Recognition of an SCP2 domain by a nanobody

The surface this nanobody covers on an SCP2 domain-containing protein from Alphaproteobacteria takes in a helix bearing methionines and a leucine, a neighbouring strand, the start of another helix and nearby loops. All structures and changes in binding described here come from computational assessment of predicted interfaces, not from measurement.

The target sequence is: MTLQELADRITTNLQNKDVAEGLIDLHLTDMGHVHVDLTKKTAKAADAGLQGPNSYVEISSDNLKKIRDGQLHPAMALMTRKIKVRGDLELVGQVAKLMKS

The starting nanobody is: QVQLVESGGGSVQAGGSLRLSCAASGQDFGDYVFGWFRQAPGKEREGVAALINGLGIEYYADSVKGRFTVSLDNAKNTVYLQMNSLKPEDTALYYCAALEIIPDPDDPKPEKPYWGQGTQVTVSA

The predicted pose of the binder on its target:
């Protein structure tokens, strides 16, 4: 899955959803960034991190796949440092729910 | 800085119950992830239960589902692990862990869990 394909999937999953507003910088350590705009309900692949995000998430593509596949629980991923989150955790939780669909 | 002190360990016969406590000191608990881990002799440390404070998300290892319950008392800054229907296989040193979610996305501070010293649980047949 390419970074742009991930961004497109997030954009699609945001449509018709009641989510809080905000900006998320999703950093895939092996691929690059996805800038998620919950206000506009868009996500875009980028080479650089987002300026002034409300949340920053750092995860490898392999660990993101494990979370989506149910092989790695988010709470354990946080505790074992397989995912790093700074800022507003609720915003991240909303996107994480959408990634399961 | 947060310090974690576990208590409530001990010896019990199979089928019994124990309640572990993890008292946290040093700061108010806002956005934290709390975890209980255990390590039996000769085995790797494993996650047993975890709680994402504020989101109502709980994790339980398959081996303890339905028998163990994690909870938080914000007023006492204390995390609990209620362990029911204990089995000899639950014998281990149990550790509490806490991870702060850094509130500023641009803060370069390293994010490390705080760990307690552990409390021994021994379940005899």
């Amino acid at each position: 899955m390419t970074l742009q394909e991930l961004a497109d999937r997030i954009t699609t999953n945001l449509q018709n959803k009641d989510v809080a507003e905000g900006l998320i910088d999703l950093h895939l350590t092996d691929m690059g960034h996805v800038h998620v705009d919950l206000t506009k309900k868009t996500a875009k692949a980028a080479d650089a991190g987002l300026q002034g995000p409300n949340s920053y998430v750092e995860i490898s593509s392999d660990n993101l796949k494990k979370i989506r596949d149910g092989q790695l629980h988010p709470a354990m991923a946080l505790m074992t440092r397989k995912i790093k989150v700074r800022g507003d955790l609720e915003l991240v939780g909303q996107v994480a729910k959408l990634m399961k669909s | 800085q947060v310090q974690l002190v576990e208590s409530g360990g001990g010896s019990v016969q199979a089928g019994g119950s124990l309640r572990l406590s993890c008292a946290a000191s040093g700061q108010d608990f806002g956005d934290y992830v709390f975890g209980w881990f255990r390590q039996a002799p000769g085995k790797e440390r494993e996650g047993v239960a975890a709680l994402i404070n504020g989101l109502g998300i709980e994790y339980y290892a398959d081996s303890v589902k339905g028998r163990f319950t994690v909870s938080l008392d914000n007023a006492k800054n204390t995390v609990y692990l209620q362990m029911n229907s204990l089995k000899p296989e639950d014998t281990a040193l149990y550790y509490c862990a806490a991870l702060e979610i850094i509130p500023d996305p641009d803060d370069p501070k390293p994010e490390k869990p705080y760990w307690g010293q552990g409390t021994q649980v021994t379940v005899s047949a």

Residues are numbered sequentially along each chain, not by an antibody scheme. Every replacement is made in the parent, the best nanobody so far.

The first trial, L99->F with P105->E in CDR3, is predicted to be strongly deleterious. F99 keeps target R81 but trades L78 for M79. P105 rests against target P53, N54, S55 and G87 and hydrogen-bonds through its backbone to R86, whereas glutamate finds no lasting partner. Nearby backbone bonds also vanish, suggesting a loosened loop.

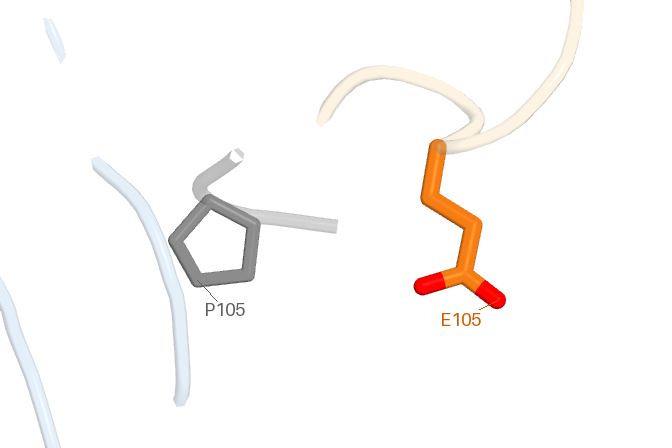
P105->E, with the old binder laid onto the new pose, has the old side chain in gray and the new in orange; target residues, blue elsewhere, are too distant to draw. Throughout, dashed lines are the polar contacts of just the one model drawn; the discussion ignores those that don't recur across predictions.

A50->I with I57->L, in CDR2, is predicted to be neutral. Both positions go from grazing the target to packing against it, I50 on A75, M76 and M79, and L57 on H73. Binder E111 loses its salt bridge to target R86, perhaps offsetting the gain. The parent stays.

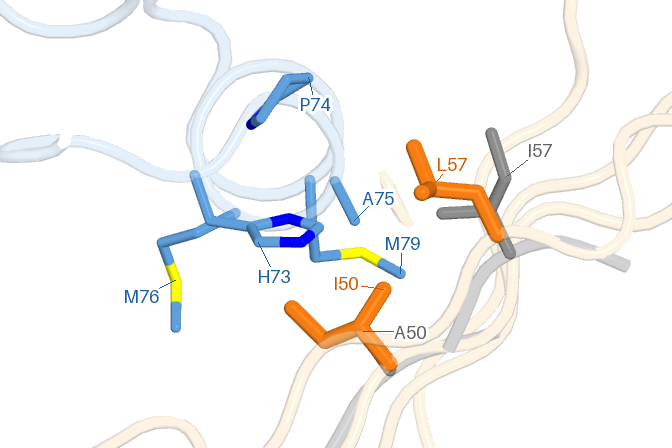
A50->I and I57->L are shown with target H73, A75, M76 and M79.

For V33->G in CDR1 and L55->I in CDR2, the predicted effect is deleterious. Glycine gives up valine's packing on target L78 and M79, while I55 keeps target L89 but loses E90. Poorer coverage of both helices is a likely cause.

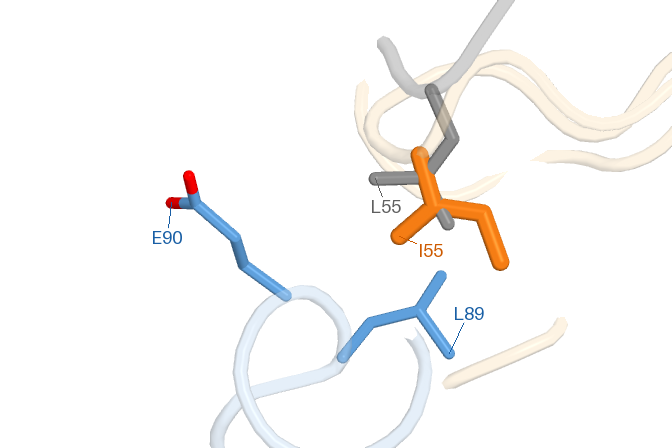
L55->I appears beside target L89 and E90.

L99->V with E111->L is predicted to be deleterious. V99 meets target M79 instead of L78 and R81. L111 retains the backbone hydrogen bond to target R81 but, being uncharged, cannot reproduce glutamate's salt bridges to R81 and R86.

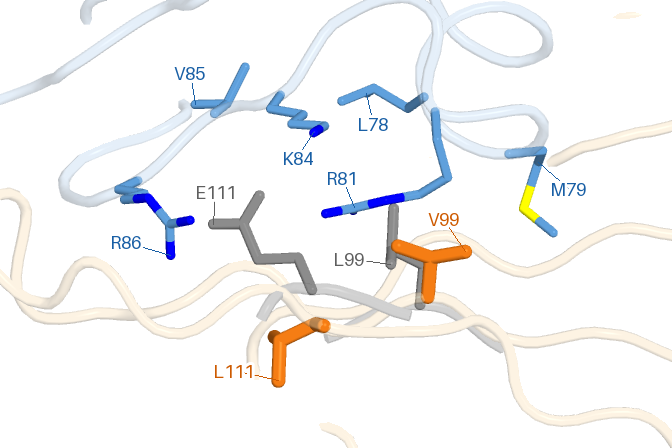
L99->V and E111->L are drawn with target L78, M79, R81 and R86.

Pairing V33->S with A50->Q is predicted to be strongly deleterious. The variant cannot be placed reliably, so its contacts are unknown. In the parent, V33 lies on target L78 and M79, and A50 near target A75 and M76; polar groups may suit this greasy surface poorly.

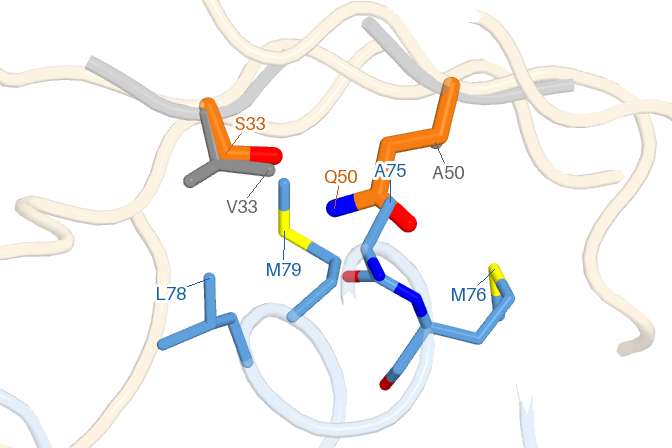
V33->S and A50->Q are laid onto the parent's pose near target A75, M76, L78 and M79.

I101->L with P103->A has a deleterious predicted effect. Isoleucine packs against target V85 and L89, while its isomer only brushes L89, hinting that branching matters. Position 103 skims target G87 either way.

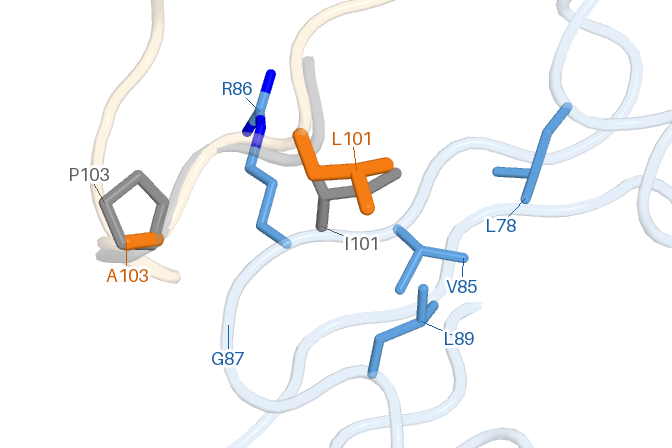
I101->L and P103->A appear with target V85, G87 and L89.

When I101->L is combined with E111->L, the predicted result is strongly deleterious. L101 keeps target L89 and exchanges V85 for L78. L111 loses both salt bridges and scarcely reaches target R81, and binder I102 loses its backbone bond to target G87. The loop appears weakened at separate anchoring points.

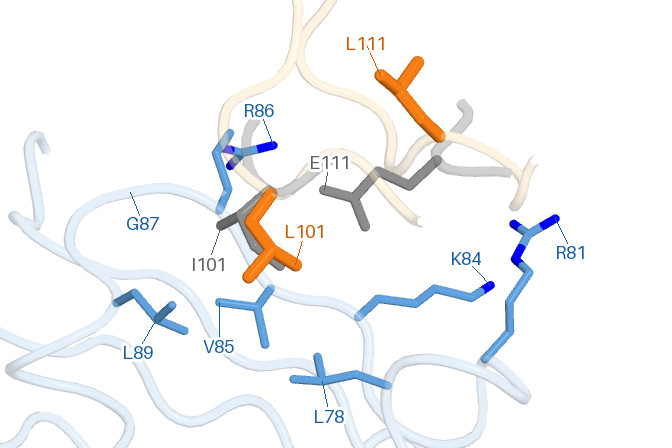
I101->L and E111->L are shown with target L78, R81, V85, R86 and L89.

D106->P with E111->M is predicted to be strongly deleterious. Position 106 remains marginal, shifting from target P53 to R86. M111 preserves the backbone bond to target R81 without either salt bridge, again suggesting that the charge matters.

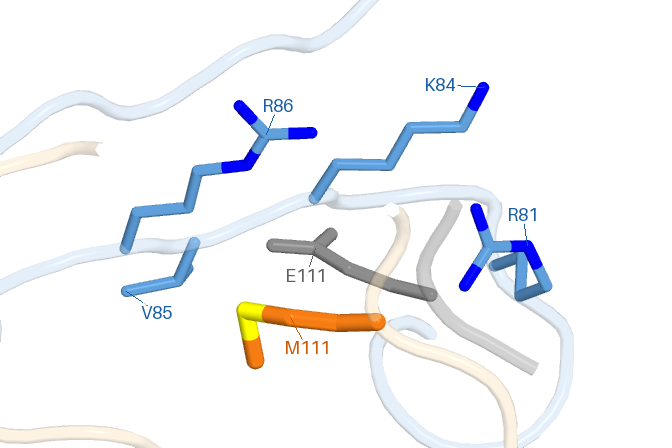
E111->M is drawn with target R81, K84, V85 and R86.

For G35->R with P103->Q, the prediction is strongly deleterious. Both original residues have only glancing contacts. R35 now packs on target M76 and M79, and Q103 meets target R81 and bonds backbone to backbone with V85. However, the pose shifts and binder framework residue F37 loses both methionines, so the new contacts may displace better ones.

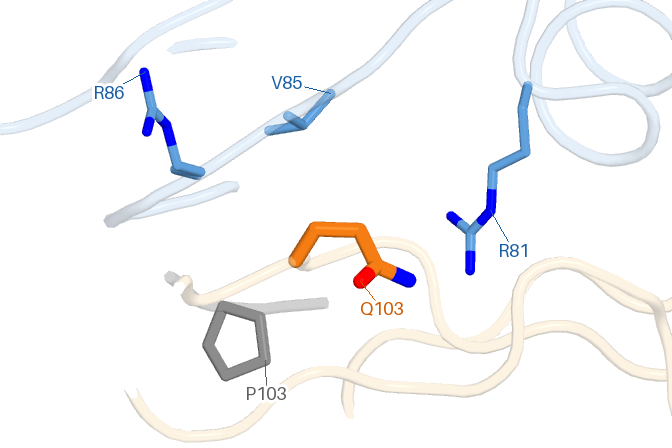
P103->Q is shown with target R81, V85 and R86, the old binder laid onto the new pose.

I101->T with D106->V is predicted to be deleterious. V106 firms up a faint contact with target P53, but the smaller, more polar T101 loses target V85 and holds only L89. The backbone bond from binder P105 to target R86 also disappears.

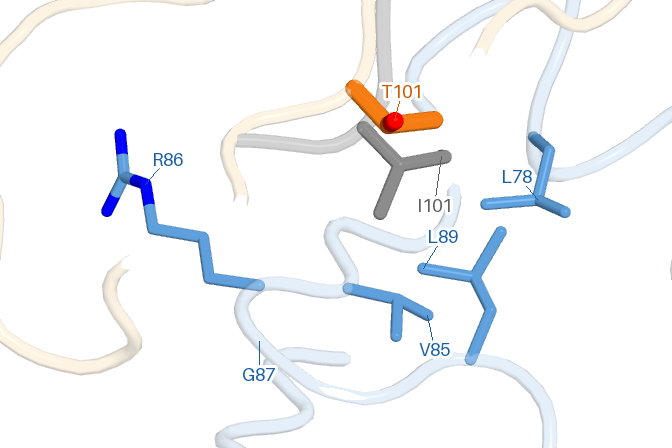
I101->T appears with target L78, V85 and L89.

D31->R with I102->P is predicted to be beneficial. Where aspartate has no stable contact, R31 hydrogen-bonds to the backbone of target G87. P102 retains isoleucine's packing on target R86 and backbone bond with G87, and may stiffen the loop. Either change could outweigh the contacts that binder D107 and E111 lose with target R86. This variant becomes the parent.

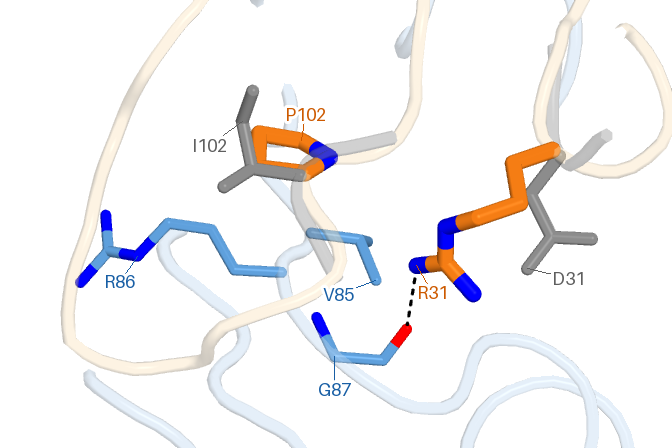
D31->R and I102->P are drawn with target V85, R86 and G87.

For G54->T with L99->V, the predicted effect is beneficial. T54 only grazes target L89 and E90, much as glycine grazes E90. V99 keeps target M79 but relinquishes L78 and R81. These contacts do not explain the gain, which may be indirect: binder L55 now reaches target G93, and binder P113 target R81. Both replacements are carried forward, although neither is tested alone.

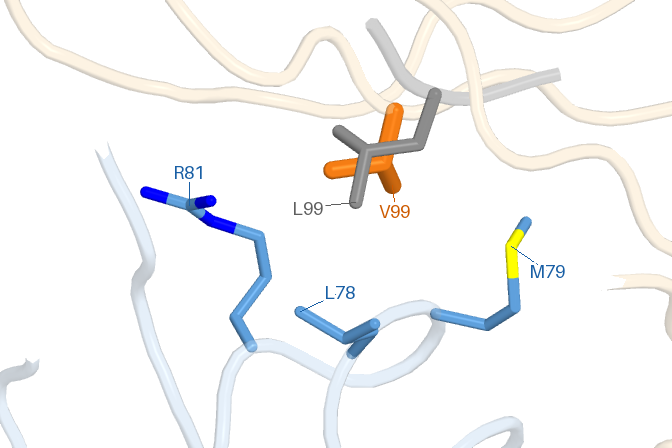
L99->V is shown with target L78, M79 and R81.

I57->E with I101->M is predicted to be deleterious. E57 swaps faint contacts with target H73 and A75 for a salt bridge to target K100, and M101 adds target L78 to V85 and L89. The cost may lie at binder L55, which loses target L89 and E90.

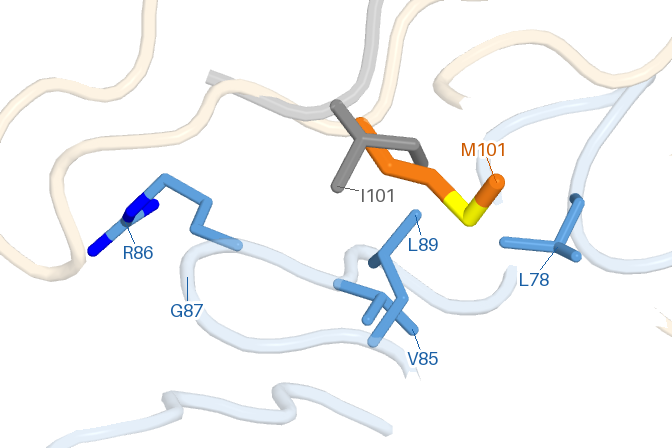
I101->M appears with target L78, V85 and L89.

I52->V with D106->Q is predicted to be neutral. Valine covers target A75 and L78 as isoleucine does, and Q106 turns a light touch on target P53 into packing, with no evident benefit. Neither is retained.

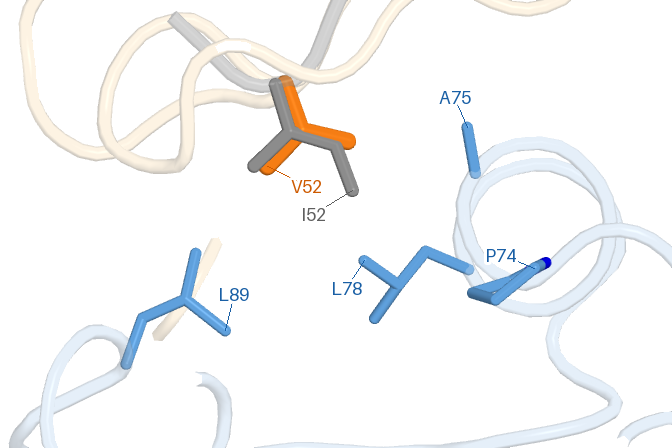
I52->V is drawn with target P74, A75, L78 and L89.

Combining T54->L and E111->P has a strongly deleterious predicted effect. The nanobody adopts a different pose, with L54 against target L89 and P111 against target L78 and M79. The salt bridge and backbone bond from position 111 to target R81 are gone, plausibly removing an anchor.

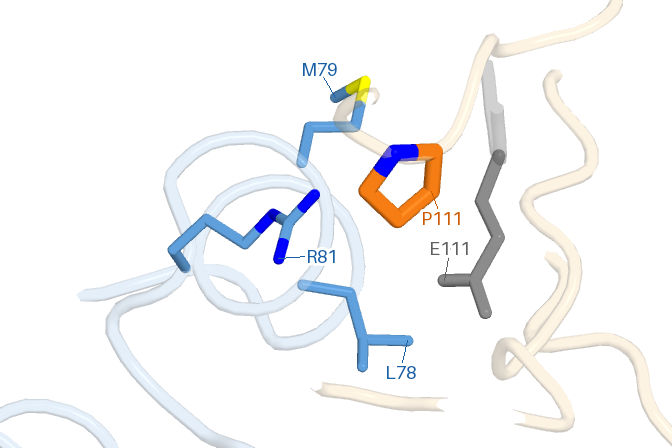
E111->P is shown with target L78, M79 and R81, the old binder laid onto the new pose.

L55->Y with I101->D is predicted to be strongly deleterious. No trustworthy pose emerges. In the parent, L55 and I101 both press on target L89, so a bulky ring or a buried carboxylate could disrupt that shared packing.

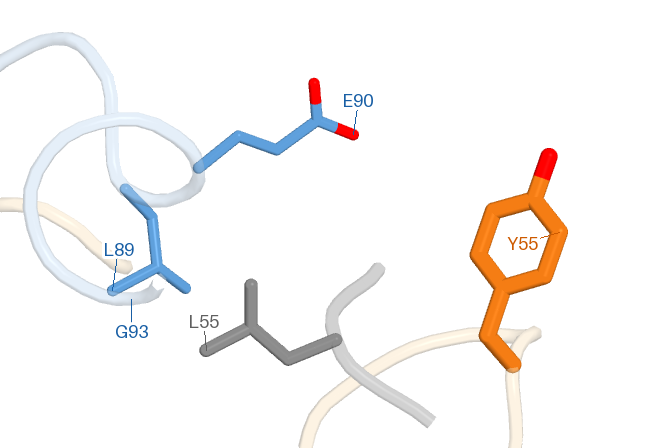
L55->Y is laid onto the parent's pose beside target L89, E90 and G93.

A97->G with P110->R is predicted to be deleterious. Position 97 skims target M79 before and after, while R110 loses proline's slight contact with target R81. These small changes explain little; a more flexible CDR3 is one possibility.

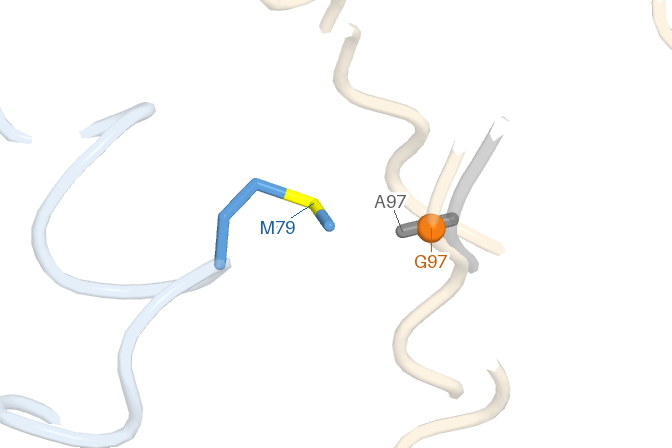
A97->G appears with target M79.

The best design overall carries D31->R, G54->T, L99->V and I102->P. It is predicted to bind better than the start, with a confidently modelled interface.

Its sequence is: QVQLVESGGGSVQAGGSLRLSCAASGQDFGRYVFGWFRQAPGKEREGVAALINTLGIEYYADSVKGRFTVSLDNAKNTVYLQMNSLKPEDTALYYCAAVEIPPDPDDPKPEKPYWGQGTQVTVSA

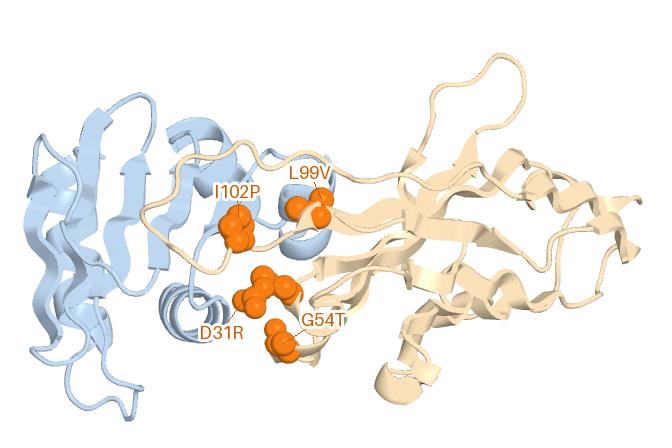
The final complex has the target in pale blue, the binder in pale orange and side chains that differ from the start as orange spheres.

The predictions favor nonpolar coverage of the target's H73 to T80 stretch, supplied by aromatic F37 and Y59 and compact V33, A50, I52 and V99 of the binder. Around target L89, they favor the particular aliphatic shapes of binder L55 and I101. Along target R86 and G87, binder P102 and P105 combine packing with backbone hydrogen bonds, while acidic binder E111 pairs with target R81.

Because replacements come in pairs, individual preferences remain inferences. Still, every variant altering binder V33, L55, I101 or E111 is predicted to be deleterious. The predictions argue against removing the charge at 111, placing polar groups on the hydrophobic patches, giving up P105, or adding bulk that dislodges F37. They favor new contacts chiefly when the existing pose and its main anchors survive.